Mutating a minibinder against a sensor histidine kinase

The target is a two-component system sensor histidine kinase from Actinomycetes.

Target sequence: MGAIASFVRTDPDRARELLLEFADFTRYSFRRHGNYTTLAEELRSVERYLLLEQARFDDRLKVTLRIAPEVLPVTVPFLCIQPLVENAVRHGLEASADKADGVGRLWITARDLDQECVIEVEDDGTGEDPERVRRALAGDTSMDSVGLGNVDARLRNAYGDDYGLVVETARGAGTKVTVRVPKFAPGVHV

Starting binder sequence: GKMRVLLEFKKGGSYILEFEAPENDEEAEKFVERILDLFEEKGVDSSFEVVSNLARILMVWKLNNPDASDERFDFVADTLLKVYDRFVELNQ

Computed backbone of the complex, before any changes:
Amino acid sequence: MGAIASFVRTDPDRARELLLEFADFTRYSFRRHGNYTTLAEELRSVERYLLLEQARFDDRLKVTLRIAPEVLPVTVPFLCIQPLVENAVRHGLEASADKADGVGRLWITARDLDQECVIEVEDDGTGEDPERVRRALAGDTSMDSVGLGNVDARLRNAYGDDYGLVVETARGAGTKVTVRVPKFAPGVHV
Amino acid sequence: GKMRVLLEFKKGGSYILEFEAPENDEEAEKFVERILDLFEEKGVDSSFEVVSNLARILMVWKLNNPDASDERFDFVADTLLKVYDRFVELNQ
């Protein structure tokens, strides 16, 4: 995966093109693949989103992707990573003013762990109240502005209740969200 | 149904928008005006800032409406493009 390119901040034709590209990706993923896509396609959408956020916020946001190439063809629920990345961007931006260099950071990793692909989205924000996270995952939409409860439910619906989001957070330590996806599941295809 | 999206503004900070997607041209025009008023209130002066927030709105809508028809998707996306195009016109 290449580095996220920096954008010229006042190019309206380029900005319009990015919106159209993002809309086209969003439209076609469900129509072509139903409720599932490949991790590669999901990450391509994430990368486009991050280019927009970095163009908007310049040097206030640094993103690191570490993706094992062997997991790219793994089938995942559509839009299971994007909301996690939106949440991490928010956390990093909220904490950036308190950083020595003014920069909020997030990491997106995906690894092959035998029978499963493990995806982690981590930020160096101030962390979150665990009770607020629990309520968001339990369906309290007043605590869940990016739809984490929806992602959690879709993972459990696709793979069973042993799956879903695992959120690790503590004040001053940032937040890490972990998704486990079986590399094969009956009835799950692109 | 009502949906909520977190928007981030360089000058105006975080804002939670509660919205329903428009179903007809009259609702779409009211939605466009509402979003443009919000962007003005928040001091938005960058094409990328508009697009980033519109992309967030579209993503949240699609996540909550995975079964929406192509026609329904096109209407929502076209409404968001109308916000963008009108923003550019107002800032020329």

All structures here, and all gains, losses and neutral effects, are computed rather than measured.

Is the binder's F48L variant a gain, a loss or neutral for binding?

Prediction: Neutral. On binder helix 2, F48 rests against target D11, R14, A15, L18 and A55. Leucine keeps only the alanines, while binder K10 gains a hydrogen bond to the backbone of target R56, perhaps compensating. The starting design remains the parent, the best design so far and the basis for the next variant.

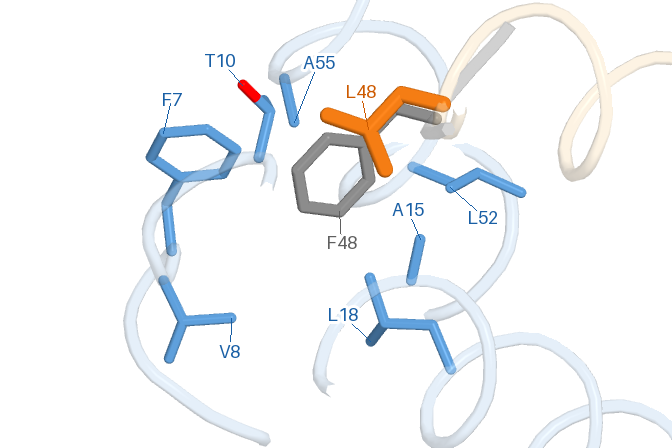
F48L, with the old side chain gray, the new one orange, and target residues including A15, L18 and A55 blue. The close-ups each come from a single predicted structure, whose polar contacts are dashed; some don't hold up in repeat predictions, and the text doesn't count them.

What is the verdict on M59K?

Prediction: Beneficial. This helix 2 methionine touches target F22 and L79. Lysine keeps F22, trades L79 for F30 and forms a salt bridge with target E86. It probably fits because its hydrocarbon stem can lie against aromatic rings while its charged tip reaches the acid. M59K is carried forward.

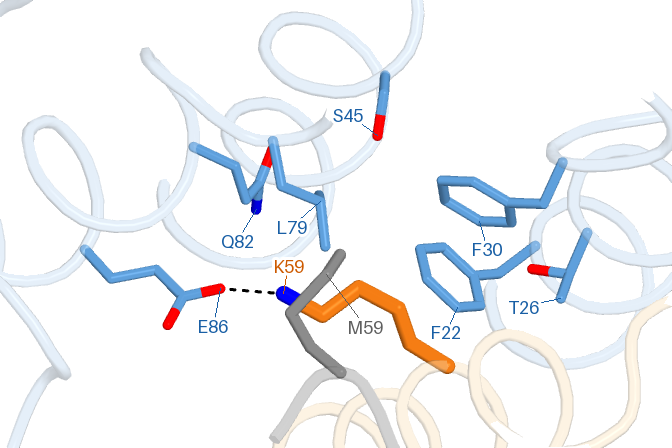
M59K with target F22, F30, L79 and E86.

What's the likely effect of S46D?

Prediction: Likely a gain in binding. The binder's loop serine only grazes target T10, and aspartate just brushes target R9, T10 and R56. Elsewhere, binder K62 gains a hydrogen bond to the backbone of target R27. The faint local contacts do not explain the gain, though longer-range attraction to the arginines may contribute. S46D joins the parent.

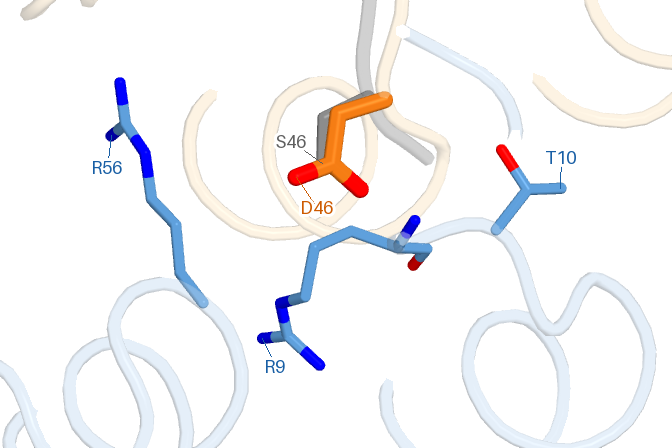
S46D with target R9, T10 and R56.

Following E49Y, how does the binder compare with the parent?

Prediction: It is expected to bind worse. E49, on helix 2, lies against target R56 and forms a salt bridge with it. Tyrosine contacts target R56 and F57 and hydrogen-bonds to target R60, but has no charge to offer. The new contacts apparently cannot repay the lost ion pair, and the parent keeps its glutamate.

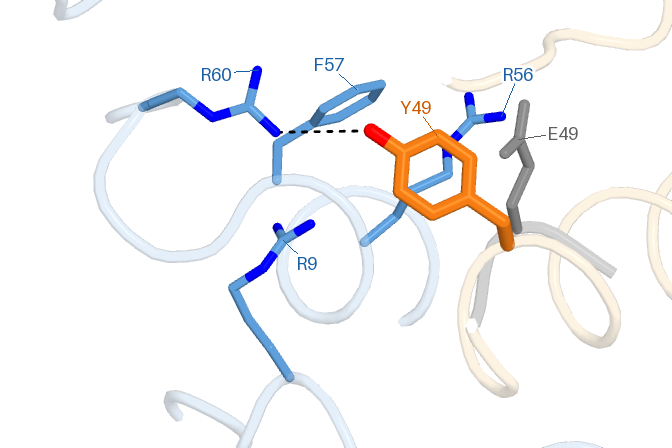
E49Y with target R56, F57 and R60.

Would you label F73Y a gain, a loss or neutral?

Prediction: Loss. On binder helix 3, F73 nestles against target A23, T26 and R27. Tyrosine hydrogen-bonds to the backbone of A23 and R27 but loses the packing against A23, and binder L58 parts from target T26. Placing a hydroxyl here may cost more in desolvation and fit than its bonds return. F73 stays.

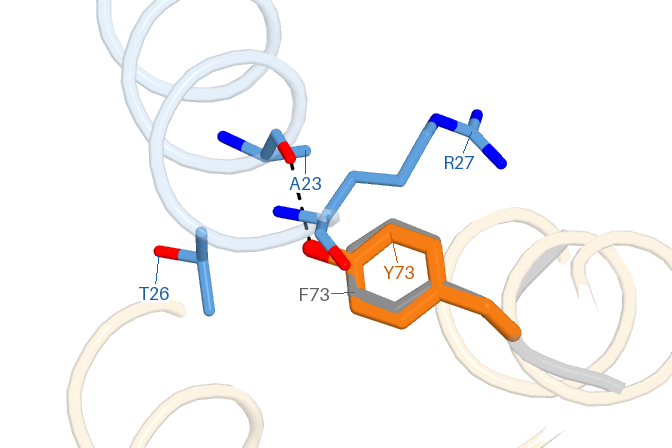
F73Y with target A23, T26 and R27, the old binder laid onto the new pose.

Your verdict on D74V?

Prediction: Strongly detrimental. D74, on helix 3, makes a salt bridge with target R27, whereas valine hardly reaches that arginine. No other contact changes, which suggests that this charge pair matters greatly. The mutation is dropped.

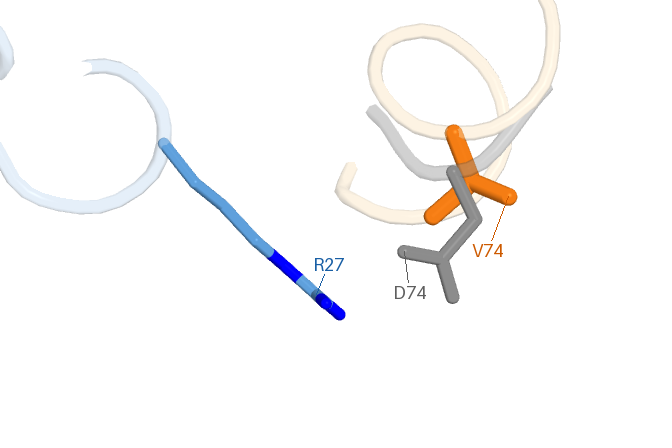
D74V with target R27.

What is L63K likely to do?

Prediction: Likely a loss in binding. L63, on helix 2, sits in a hydrophobic patch formed by target F30, F78 and L79. Lysine loses F78 and brings a charge that finds no partner there. That seems to outweigh a salt bridge gained between binder D70 and target R31, and the parent retains leucine.

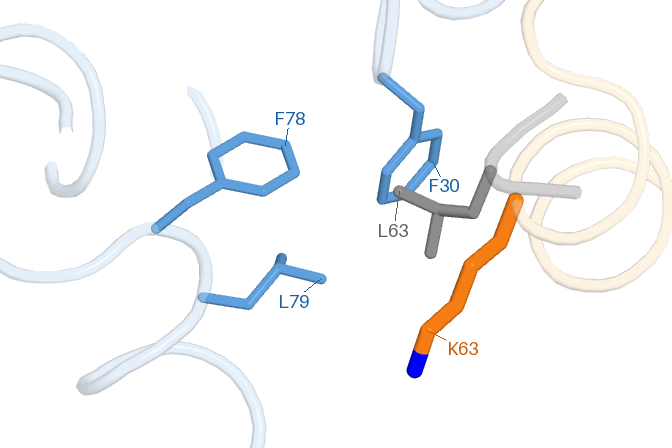
L63K with target F30, F78 and L79.

With E49D, how does binding compare with the parent's?

Prediction: The modelled binding is better. Aspartate preserves both the packing and the salt bridge with target R56, using a shorter side chain. Binder K10 and S52 now also lean on that arginine, and K10 hydrogen-bonds to its backbone. Unlike tyrosine, the shorter acid keeps the charge, and it may let its neighbours draw closer. This variant becomes the parent.

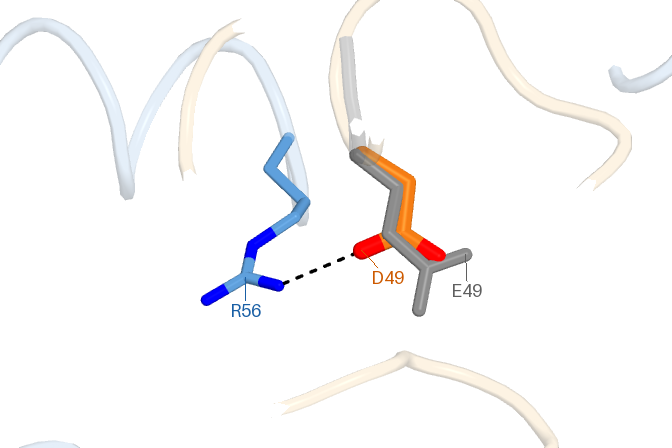
E49D with target R56.

Gain, loss or neutral for Y84F?

Prediction: Neutral. Y84, on helix 3, lies across target P12, A15 and R16 and hydrogen-bonds to the backbone of P12. Phenylalanine gives up the bond but keeps the packing, so the ring appears to do most of the work. The parent is unchanged.

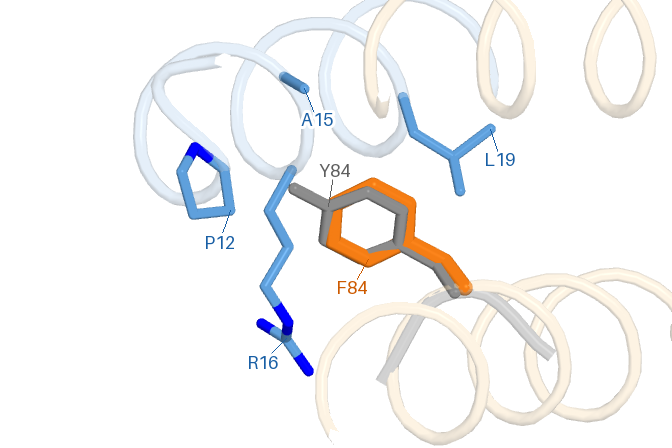
Y84F with target P12, A15 and R16.

What verdict would you give S47I?

Prediction: Neutral. Serine on helix 2 only skims the target, while isoleucine settles against target V8, D11, P12 and A15. However, binder F48 loses target R14, and binder Y84 loses its packing against target P12. The gains and losses may cancel, and S47 is kept.

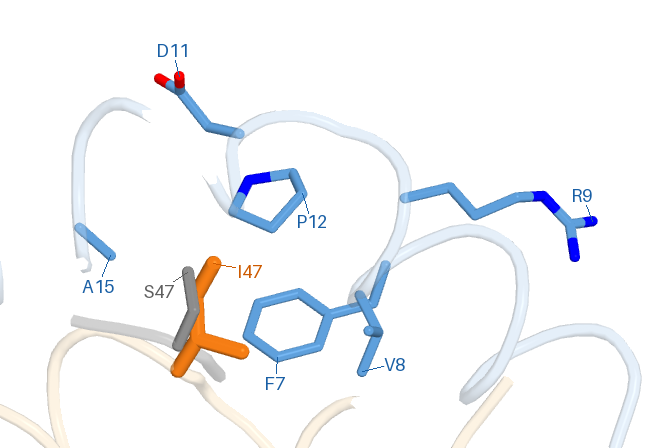
S47I with target V8, D11, P12 and A15.

What effect would you expect from L81A?

Prediction: Likely no real change. L81, on helix 3, contacts target R16 and L20, whereas alanine makes only glancing contact with target R16 and L19. Either this packing contributes little, or a new hydrogen bond from binder S47 to target T10 offsets its loss. The mutation is not adopted.

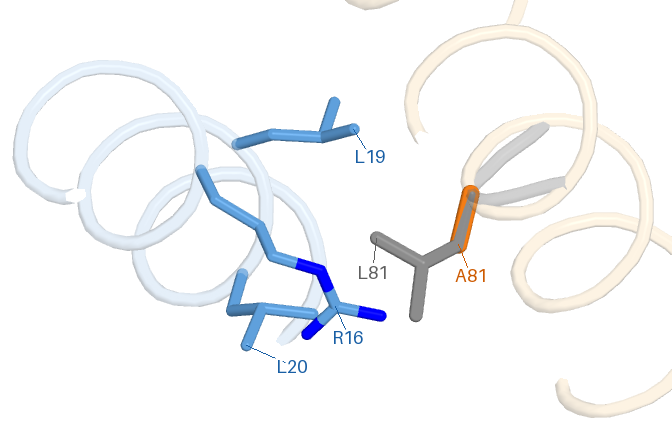
L81A with target R16, L19 and L20.

After A55V, how does the binder stand against the parent?

Prediction: It is expected to bind far worse. At this helix 2 position, alanine and valine both touch target F22. With valine, though, binder D49 loses its packing against target R56, binder K59 loses target F30, and binder K62 loses its bond to the backbone of target R27. The branched side chain plausibly wedges the helix out of place. Alanine stays.

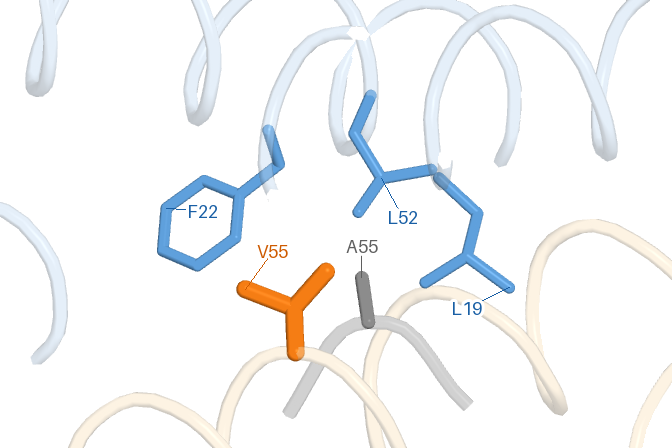
A55V with target L19, F22 and L52.

Does K59Y count as a gain, a loss or neutral?

Prediction: A large loss. Tyrosine still meets target F22 and F30, but a hydrogen bond to target S45 replaces the salt bridge with target E86. Since methionine also fares worse than lysine, the positive charge is probably what this site rewards. K59 remains.

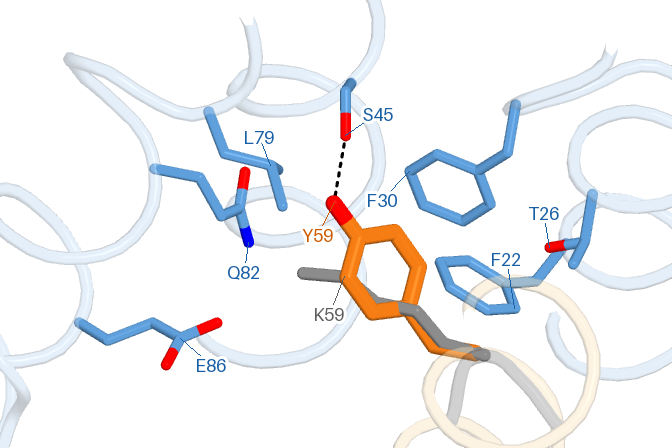
K59Y with target F22, F30, S45 and E86.

And the verdict on N91Q?

Prediction: Neutral. At the end of binder helix 3, asparagine scarcely reaches target R9. Glutamine rests against it and gains a backbone hydrogen bond with it. Contacts so near the chain's end may be too mobile to add much, and the parent stands.

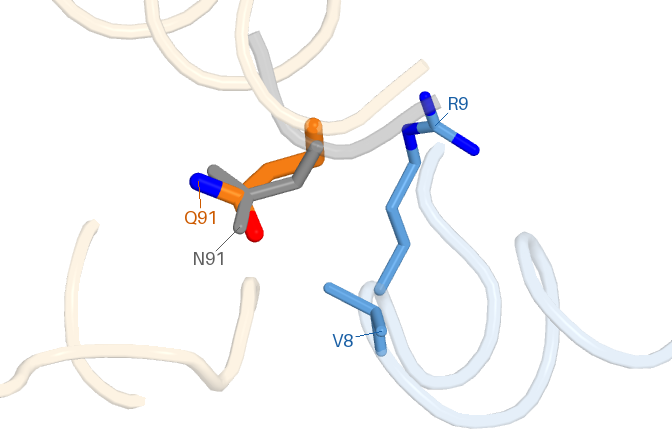
N91Q with target V8 and R9.

What's the likely effect of L58M?

Prediction: Likely little change in binding. L58, on helix 2, touches target A23 and T26. Methionine keeps both and adds target F22, but its greater flexibility may offset the extra contact. Either hydrophobic side chain seems adequate, and leucine is retained.

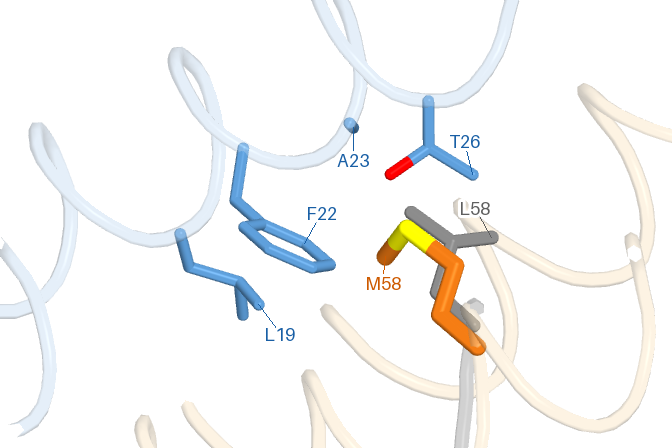
L58M with target F22, A23 and T26.

The best design overall is S46D+E49D+K59 in place of the original methionine, that is, S46D+E49D+M59K. It is predicted to bind far better than the starting design, and its interface is modelled with confidence.

Final binder sequence: GKMRVLLEFKKGGSYILEFEAPENDEEAEKFVERILDLFEEKGVDDSFDVVSNLARILKVWKLNNPDASDERFDFVADTLLKVYDRFVELNQ

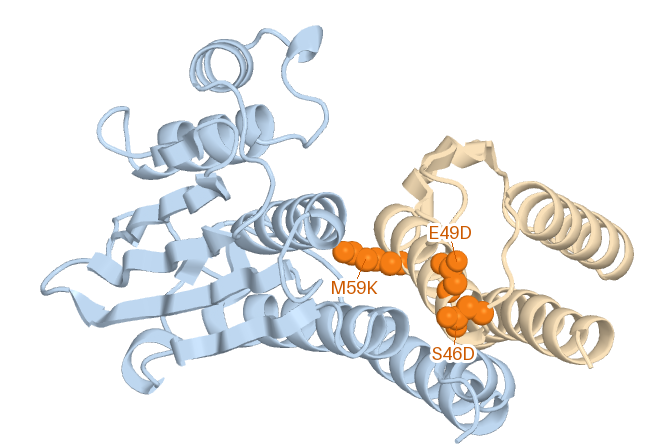
The whole final complex, with the target pale blue, the binder pale orange and the side chains of S46D+E49D+M59K as orange spheres.

So what does this target want from a binder? The predictions favor a close-fitting hydrophobic face on helices 2 and 3, bordered by matched charges. On the binder, that means a small alanine at 55 against target F22, leucine or methionine at 58, leucine at 63 for the patch around target F78, and phenylalanine at 73 against target A23, T26 and R27. Either phenylalanine or tyrosine serves at 84.

For the binder's charges, they favor lysine at 59 facing target E86, aspartate at 74 facing target R27, the shorter acid at 49 facing target R56, and aspartate at 46 near target R9 and R56. Binder positions 47, 48, 81 and 91 tolerate the single mutations tried, without predicted benefit.

The predictions argue against extra bulk at binder position 55, a hydroxyl on the ring at 73 and an unpaired charge at 63. They also disfavor giving up the salt bridges at 49, 59 or 74, even where the replacement offers a new hydrogen bond.